Trials at an acidic face of cofilin: an antibody Fv and its substitutions

The target is a fungal cofilin, a member of a family of small proteins that bind and sever actin filaments. The binder is an antibody Fv with a heavy and a light chain. Numbering is sequential along each chain.

Target, cofilin: MSRSGVAVADESMKAFNDLKLGKKYKFVLYGLNDSKTEIIVKETSDAQDYDAFLEKLPEDDCLYAVYDFEYEIGGNEGKRSKIIFYTWSPDTAPVRAKMVYASSKDALRRALNGVSTDIQGTDFSEVAYESVLDRVSKGAGSH

Starting design, heavy and light chains: VH: QVQLQQSGPELVRPGVSVKISCKGSGYDLATSLIHWVKQSHAESLEWIGVIFPGLDKINYNQKFKDKATMTVDISSSTAYLELARLTSEDSAIYYCARTGIFAGSFAYWGQGTLVTVSS VL: DIVMTQTPKFLLVSAGDKVTITCKASQSILVTLTWYQQKPGQSPKLLIYYASSRYTGVPDRFTGSGYGTDFTFTISTVQAEDLAVYFCQQGSNKPYTFGGGTKVEIK

Co-folded model of the target and the binder:
Amino acid sequence: MSRSGVAVADESMKAFNDLKLGKKYKFVLYGLNDSKTEIIVKETSDAQDYDAFLEKLPEDDCLYAVYDFEYEIGGNEGKRSKIIFYTWSPDTAPVRAKMVYASSKDALRRALNGVSTDIQGTDFSEVAYESVLDRVSKGAGSH
Amino acid sequence: QVQLQQSGPELVRPGVSVKISCKGSGYDLATSLIHWVKQSHAESLEWIGVIFPGLDKINYNQKFKDKATMTVDISSSTAYLELARLTSEDSAIYYCARTGIFAGSFAYWGQGTLVTVSS
Amino acid sequence: DIVMTQTPKFLLVSAGDKVTITCKASQSILVTLTWYQQKPGQSPKLLIYYASSRYTGVPDRFTGSGYGTDFTFTISTVQAEDLAVYFCQQGSNKPYTFGGGTKVEIK
């Protein structure tokens, strides 16, 4: 049970597994239903361009997201991928939305097995490709 | 409250360039996106593109990539749209716009800048 | 590009009439459909987002519905102040595209 009492909808878990196991989606956007009782899927996409993902982040509202983040390590090591979990909470979102999304995060995050990196974003610079790349390349095993 | 104030109307000859400004208030341009939209007549709206001021990233509608140049000056909270080599086809009202609660919808619009290209 | 086909192009109605406008997308956009109102001399105003969600301050006589490719916008009881051009817009894929507009006039 989450701190807020919010449940995770079955379709939310299915969409995550389709991204993680099925490679059907590049990203999934999650939010609360109108009654604030469940975390539901807002949108899914197989768009490969990271800017397409950034353009889906609302400027005046909160959401959660997962992204199948591909990146290269050095010239000879090829591509890697990690599943990133985002908490999007821009300063211009309503205070109540920021509070409800903060208290509901653990319900979703605990249900998502296989997420390697968590990112809190309040503006686009914090979730930009280069910022995420820095986090994923340095956070794991950084010296 | 978010406000977008555009520069005034332009009456120009074919072949010249024009630069339209969009000054924002009530938000931080460095953490926002700015979109531009063309309205050729009452029933014809076209998306020109989007600029991410804080990331120096720009995405143009391919139709406009050789016509339009989007820039920003974060210090003055002003976005710009430059239109090159104007023809009568470029006569339109040009809007700056921002999204809000839903990223696919424009919640905030400037008042529009009329560009008239006379021959 | 996703083509948005909006019908009808023009409506002449009386105050109190029901107005129905449809918008068809050339491929599925799920629910990423927006409706705008543009009164004479004004900028577009957001009425409906996510196909059916009313924006803040929008009267409940304005409704939207639809999923996938077929979308409907309704004014249940039109008022004189509703004289405007109405547009749909898809926000699913770049470039974002608009319907051709519906001019609503009140006789």

The site centres on a target helix with Asp51, Leu54, Glu55 and Lys56, and on the loop after it, with Glu59, Asp60 and Asp61. Phe124 offers a hydrophobic patch nearby, and Glu43 lies on a neighbouring strand. The surface is therefore mostly acidic, with a few greasy spots and one prominent lysine. In the starting model the heavy chain covers the helix, the loop and Phe124, while the light chain reaches Lys56, Asp49 and Glu55.

Structures and outcomes here are all computed: a structure prediction model judges each interface, and no assay has tested any of them. Each trial alters the best design so far, called the parent.

Trial 1. The substitutions are heavy L55W, light G91R and light K94R. Heavy Leu55, in CDR-H2, packs against target Phe124, Ser125 and Ala128. In CDR-L3, light Gly91 makes a backbone hydrogen bond to Lys56, and light Lys94 forms salt bridges with Asp49 and Glu55. The variant is predicted to bind far more weakly, so the parent stands. Trp55 loses Ala128, while both arginines keep the polar contacts of the residues they replace. The bulk of tryptophan may fit poorly here, but the three changes cannot be separated.

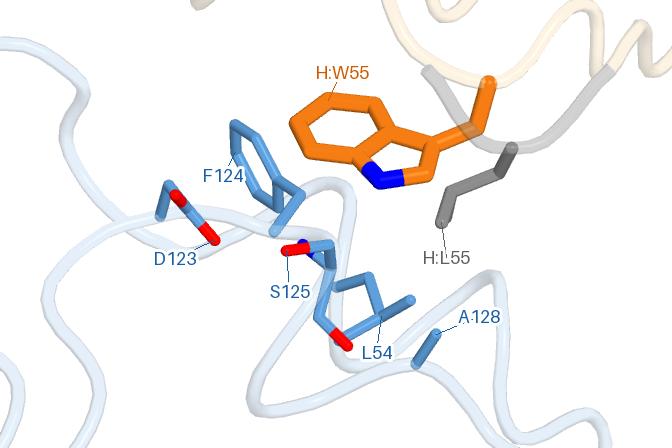
Close-up of heavy L55W, old side chain gray and new one orange, with target Leu54, Asp123, Phe124, Ser125 and Ala128 in blue. Only one of the repeated predictions is pictured each time, with dashes for its possible hydrogen bonds; the text follows the consensus of the predictions, so the two can differ.

Trial 2. Heavy T31N, heavy L55S and light G91N are made together. Heavy Thr31, in CDR-H1, packs against target Asp123; heavy Leu55 and light Gly91 act as described above. By the model, this variant is much less likely to bind, and the parent is kept. Asn31 still reaches Asp123 and Asn91 keeps the backbone bond to Lys56, but Ser55 has no steady contact with the target. A likely reason is that small, polar serine cannot replace leucine's hydrophobic packing.

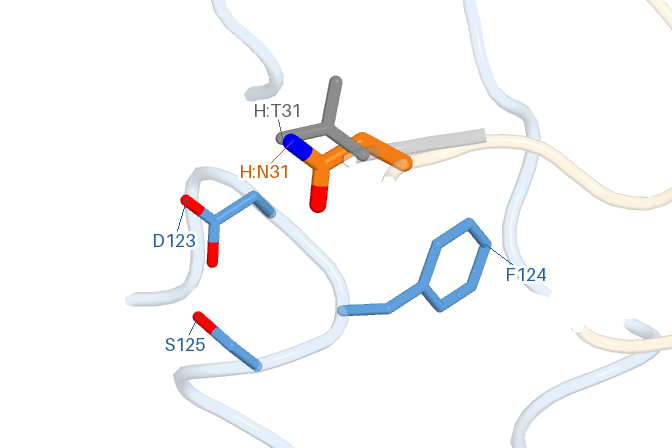
Close-up of heavy T31N with target Asp123, Phe124 and Ser125.

Trial 3. Two heavy-chain substitutions are tried, K57N and G100N. Lys57, in CDR-H2, packs against target Asp51 and forms a salt bridge with Glu130. Gly100, in CDR-H3, pairs backbone to backbone with Glu59 and Asp60. The variant ranks far worse and the parent remains. The model cannot place it with confidence, so there are no new contacts to read. Asparagine at 57 gives up a positive charge facing acidic residues, which may contribute.

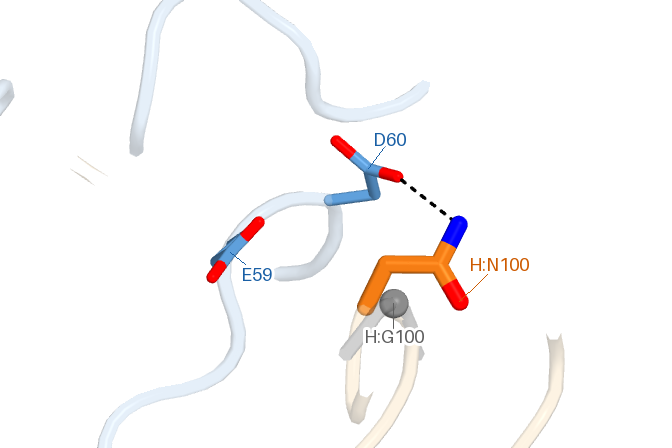
Close-up of heavy G100N with target Glu59 and Asp60.

Trial 4. The set is heavy T31I, heavy F102W and light S92G. Thr31 packs against target Asp123, heavy Phe102 in CDR-H3 only grazes Glu43 and Pro58, and light Ser92 in CDR-L3 makes a backbone hydrogen bond to Lys56. The result ranks worse, and the parent is unchanged. Trp102 now packs against Glu43 and hydrogen-bonds to it, and Gly92 keeps its backbone bond. Ile31, however, makes only slight contact, and heavy Thr99 loses its hydrogen bond to Glu59. That lost polar contact may outweigh the gain at Trp102.

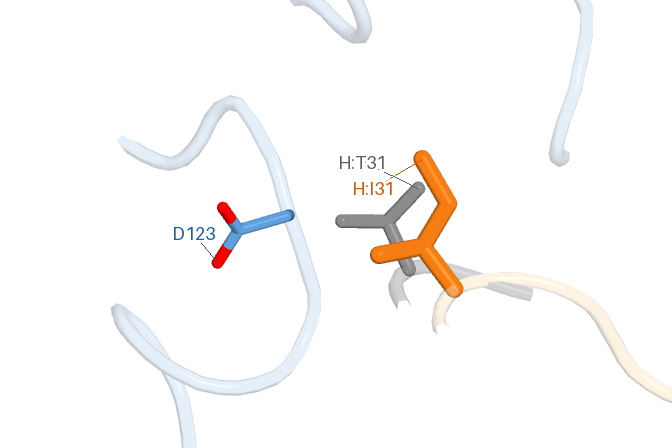
Close-up of heavy T31I with target Asp123.

Trial 5. Heavy L33F is paired with light K94Y. Leu33, in CDR-H1, packs against target Glu59 and Phe124 and makes a backbone hydrogen bond to Glu59; light Lys94 holds its salt bridges with Asp49 and Glu55. The pair is predicted to bind far more weakly, leaving the parent in place. Phe33 packs against Leu54, Glu55 and Phe124 but loses the backbone bond. Tyr94 hydrogen-bonds to Glu55 without the salt bridges. Losing a positive charge beside two acids is a plausible cause.

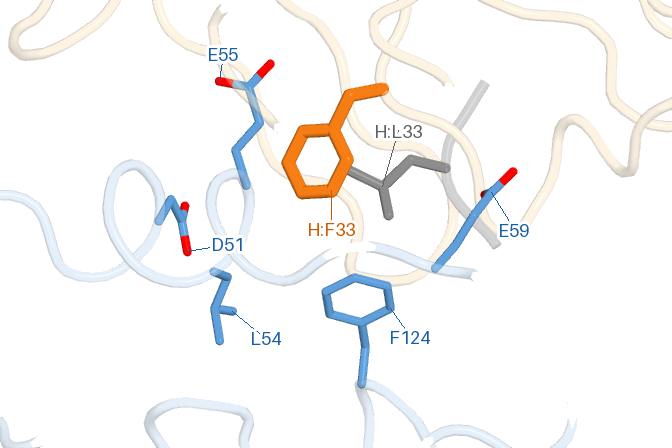
Close-up of heavy L33F with target Asp51, Leu54, Glu55, Glu59 and Phe124.

Trial 6. Heavy R98F, heavy F102L and light T32K are combined. Arg98, in CDR-H3, forms a salt bridge with target Glu59. Heavy Phe102 and light Thr32, in CDR-L1, make only slight contacts around Glu43. The variant is far less likely to bind, by the model, and the parent is retained. No trustworthy placement emerges, so the contacts cannot explain the fall. Replacing a charged arginine opposite Glu59 with neutral phenylalanine is one probable factor.

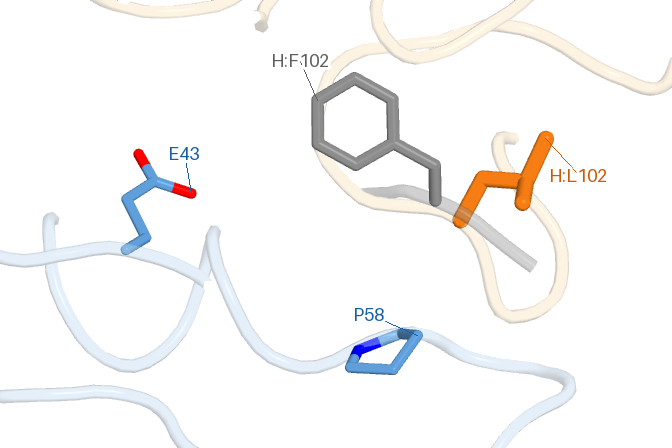
Close-up of heavy F102L, the variant laid onto the earlier design's pose, with target Glu43 and Pro58.

Trial 7. Three heavy-chain substitutions are made: L29I, K57R and T99S. Leu29, in CDR-H1, has no steady contact with the target. Lys57 packs against Asp51 and pairs with Glu130, and Thr99, in CDR-H3, hydrogen-bonds to Glu59. This variant is predicted to bind more tightly and becomes the parent. Arg57 forms a salt bridge with Asp51, heavy Asn59 gains a hydrogen bond to the same aspartate, and Ser99 keeps the bond to Glu59. Arginine's charge seems well placed against Asp51, though the credit is shared.

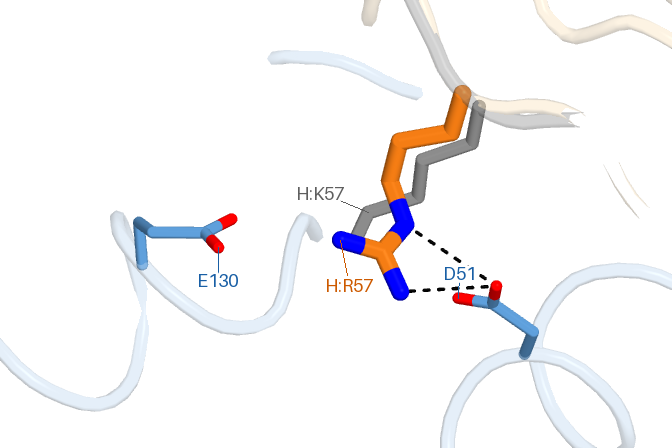
Close-up of heavy K57R with target Asp51 and Glu130.

Trial 8. Heavy A30R and heavy L33K both fall in CDR-H1. Ala30 makes no steady contact. Leu33 packs against target Glu55, Glu59 and Phe124 and makes its backbone hydrogen bond to Glu59. The new design ranks better and is carried forward as the parent. The pose shifts. Lys33 keeps the backbone bond, while its side chain forms a salt bridge with Glu59 and hydrogen bonds to the backbone of Glu55 and Leu57. Arg30 still has no steady contact. A positive charge probably suits this acidic pocket better than leucine does.

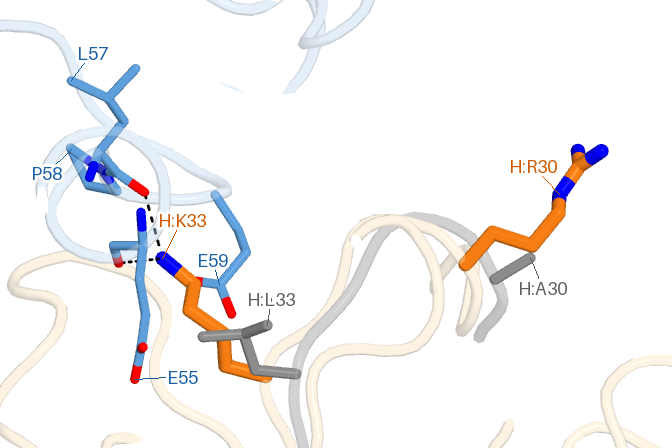
Close-up of heavy L33K and A30R, the old binder laid onto the new pose, with target Glu55, Leu57, Pro58 and Glu59.

Trial 9. Heavy S99F and light Y50N are introduced. Ser99 hydrogen-bonds to target Glu59; light Tyr50, in CDR-L2, packs against Lys42 and hydrogen-bonds to Glu43. The variant ranks far worse, and the parent holds. The pose shifts again, Phe99 merely brushes Glu55 and Glu59, and Asn50 has no steady contact. Phenylalanine cannot supply the side-chain hydrogen bond that serine makes, which may matter as much as the loss of Tyr50.

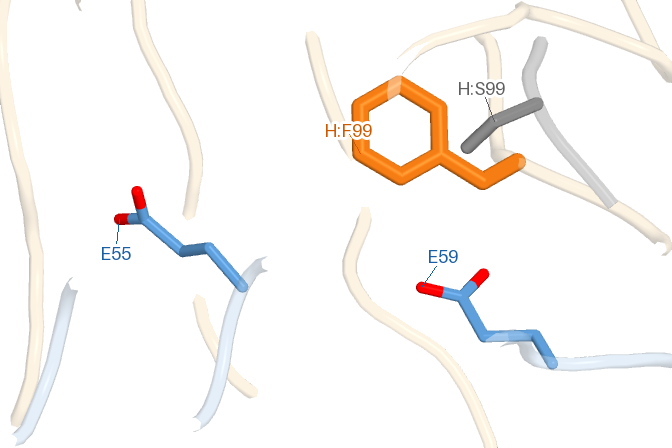
Close-up of heavy S99F with target Glu55 and Glu59.

Trial 10. The changes are heavy K33R, heavy F102L and light L30Y. Lys33 contacts target Glu55, Leu57 and Glu59 as described in trial 8. Heavy Phe102 and light Leu30, in CDR-L1, both pack against Glu43. The model expects much weaker binding, and the parent is not replaced. Arg33 retains the hydrogen bonds and the salt bridge. Leu102 barely meets Pro58, and Tyr30 turns to Val41, Thr44 and Tyr25. Packing on Glu43 is lost at two positions, but this hardly accounts for so large a drop.

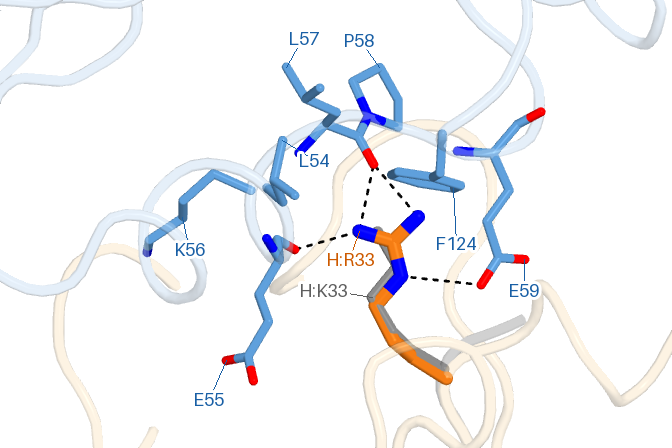
Close-up of heavy K33R with target Leu54, Glu55, Lys56, Leu57, Pro58, Glu59 and Phe124.

Trial 11. Heavy I101L, heavy F102T and light T32A are made together. Ile101, in CDR-H3, makes slight contact with target Pro58 and Asp61, while heavy Phe102 and light Thr32 pack against Glu43. The variant is more likely to bind, by the model, and takes over as parent. Leu101 touches the same residues just as lightly, Thr102 and Ala32 touch less than their predecessors, and light Tyr50 gains packing on Glu43. Smaller side chains may let Tyr50 settle there, but the contacts do not fully explain the gain.

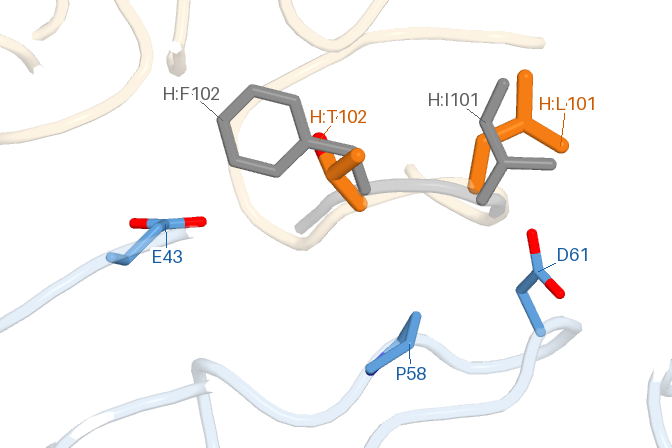
Close-up of heavy I101L and F102T with target Glu43, Pro58 and Asp61.

Trial 12. Heavy R57K, L101I and A103G are tried. In this parent Arg57 forms salt bridges with target Asp49 and Glu55 and packs against Asp51 and Ala52. Leu101 makes light contact, and Ala103, in CDR-H3, packs against Lys56. The variant is predicted to bind more weakly, and the parent stays. Lys57 only packs against Asp51, Ile101 packs against Asp61, and Gly103 makes only slight contacts. The lost salt bridges offer a reasonable explanation, shared with the loss at 103.

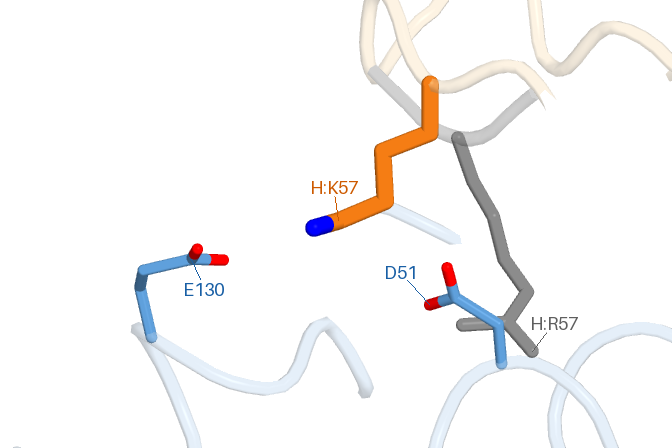
Close-up of heavy R57K, the old binder laid onto the new pose, with target Asp51 and Glu130.

Trial 13. Heavy S32G, heavy F52G and light S53H are combined. Ser32, in CDR-H1, lightly touches target Glu59; Phe52, in CDR-H2, packs against Glu55 and Phe124; light Ser53, in CDR-L2, hydrogen-bonds to Asp34. The outcome is far worse than the parent, which is kept. The model finds no placement it trusts. Glycine at 52 removes an aromatic side chain from the Phe124 patch, a likely but unisolated cause.

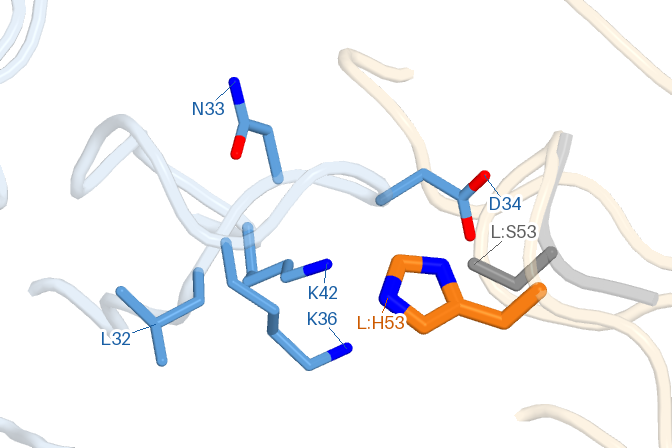
Close-up of light S53H with target Leu32, Asn33, Asp34, Lys36 and Lys42.

Trial 14. Heavy D28N, K33R and R57K are made. Asp28, in CDR-H1, has no steady contact; Lys33 and Arg57 hold the acidic contacts already described. The variant ranks worse, and the parent continues. Asn28 remains without contact, Arg33 keeps its polar bonds, and Lys57 forms salt bridges with target Asp49 and Asp51. Heavy Arg98 even gains one with Glu59. The contacts do not explain the decline.

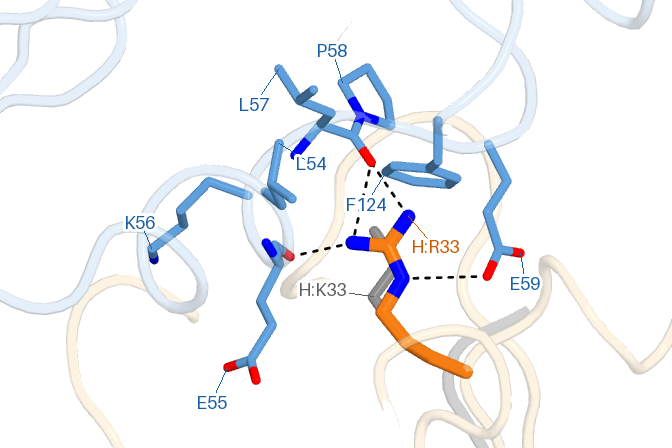
Close-up of heavy K33R with target Leu54, Glu55, Lys56, Leu57, Pro58, Glu59 and Phe124.

Trial 15. Heavy L55V accompanies heavy L101Q. Leu55 now packs against target Asp51 and Leu54, and Leu101 only skims Pro58 and Asp61. The variant is predicted to bind about as well as the parent, which is retained. Val55 keeps Asp51 but not Leu54, Gln101 packs against Asp61, and heavy Phe52 gains Leu54. Valine is also aliphatic, which may be why little changes.

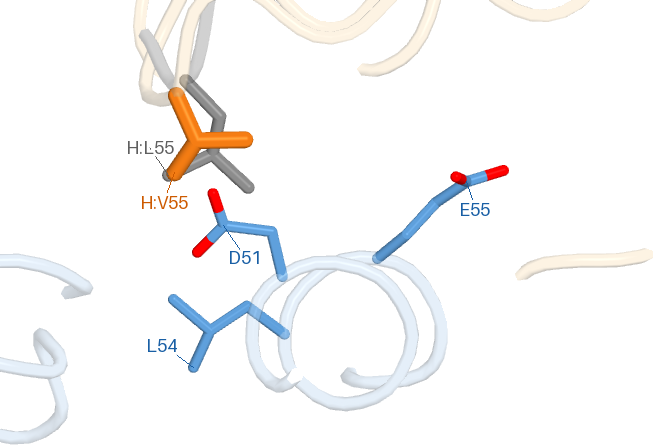
Close-up of heavy L55V with target Asp51, Leu54 and Glu55.

Trial 16. Heavy G100Y and light S92D are introduced. Gly100 makes backbone hydrogen bonds to target Glu59 and Asp60, and light Ser92 makes one to Lys56. The variant ranks far worse, so the parent persists. Its pose is too uncertain to read. A large side chain where glycine has none may crowd the loop contact, though S92D could also contribute.

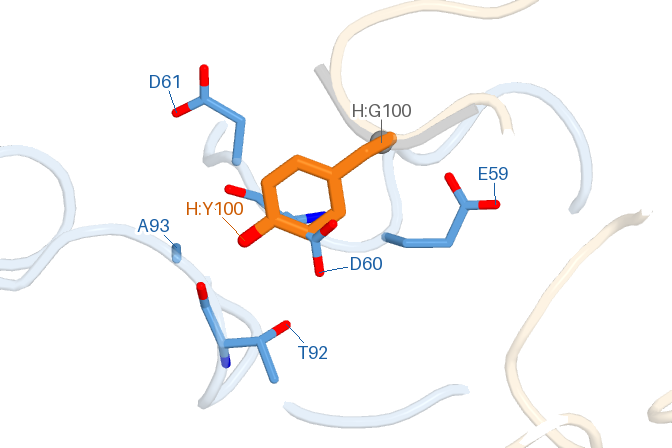
Close-up of heavy G100Y, the variant laid onto the earlier design's pose, with target Glu59, Asp60, Asp61, Thr92 and Ala93.

Trial 17. Heavy D56G and light A32T are paired. Asp56, in CDR-H2, has no steady contact with the target, and light Ala32 only grazes Glu43. By the model, binding is much less likely, and the parent is unchanged. Thr32 grazes Glu43 as before, while heavy Lys33 loses its packing on Glu55 and heavy Leu55 loses Asp51. Glycine may loosen the CDR-H2 loop, but the contacts alone do not explain so large a fall.

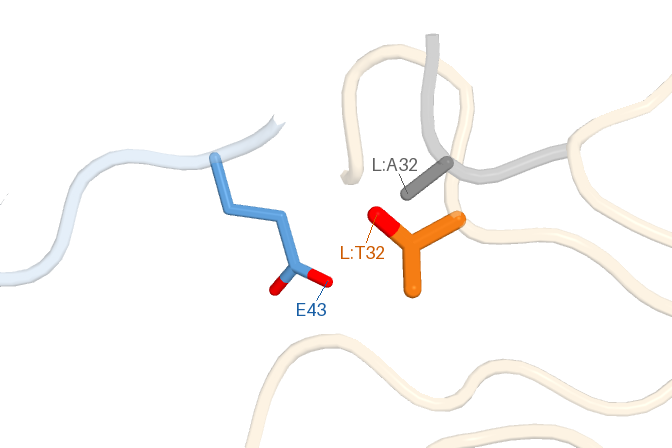
Close-up of light A32T with target Glu43.

The overall best is the design from trial 11, predicted to bind far more tightly than the starting design.

Final design, heavy and light chains: VH: QVQLQQSGPELVRPGVSVKISCKGSGYDIRTSKIHWVKQSHAESLEWIGVIFPGLDRINYNQKFKDKATMTVDISSSTAYLELARLTSEDSAIYYCARSGLTAGSFAYWGQGTLVTVSS VL: DIVMTQTPKFLLVSAGDKVTITCKASQSILVALTWYQQKPGQSPKLLIYYASSRYTGVPDRFTGSGYGTDFTFTISTVQAEDLAVYFCQQGSNKPYTFGGGTKVEIK

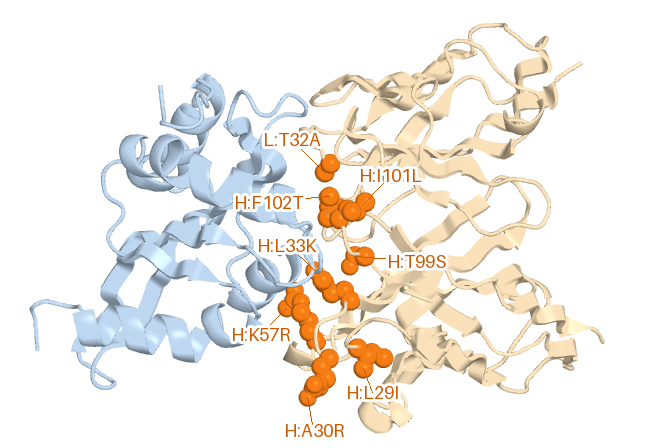
The whole final complex, target pale blue and binder pale orange, with the side chains that differ from the start as orange spheres.

What this target wants, as far as the predictions go, is positive charge against its acids, framed by a few hydrophobic and small residues. Because every trial combines substitutions, each lesson is a tendency rather than an isolated effect. The predictions favor lysine at heavy 33, facing Glu55 and Glu59; arginine there keeps most contacts yet appears only in weaker variants. They favor arginine at heavy 57, near Asp49, Asp51 and Glu55, over lysine or asparagine, and they favor keeping arginine at heavy 98 and lysine at light 94.

Heavy 52 appears to want its phenylalanine against Phe124, and heavy 55 a medium aliphatic side chain, leucine or valine, rather than tryptophan or serine. Heavy 99 suits a small hydroxyl residue that can bond to Glu59, and heavy 100 is best left as glycine. On the light chain, Tyr50 is worth keeping for Lys42 and Glu43, while positions 91 and 92 meet Lys56 through their backbone, a contact that survives several side-chain changes without rescuing those variants. Heavy 102 does not need a large side chain, since threonine sits there in the best design. The predictions advise against removing positive charge from the acidic face, placing bulk at heavy 99 or 100, and assuming that a residue without contacts, such as heavy Asp56, is free to change.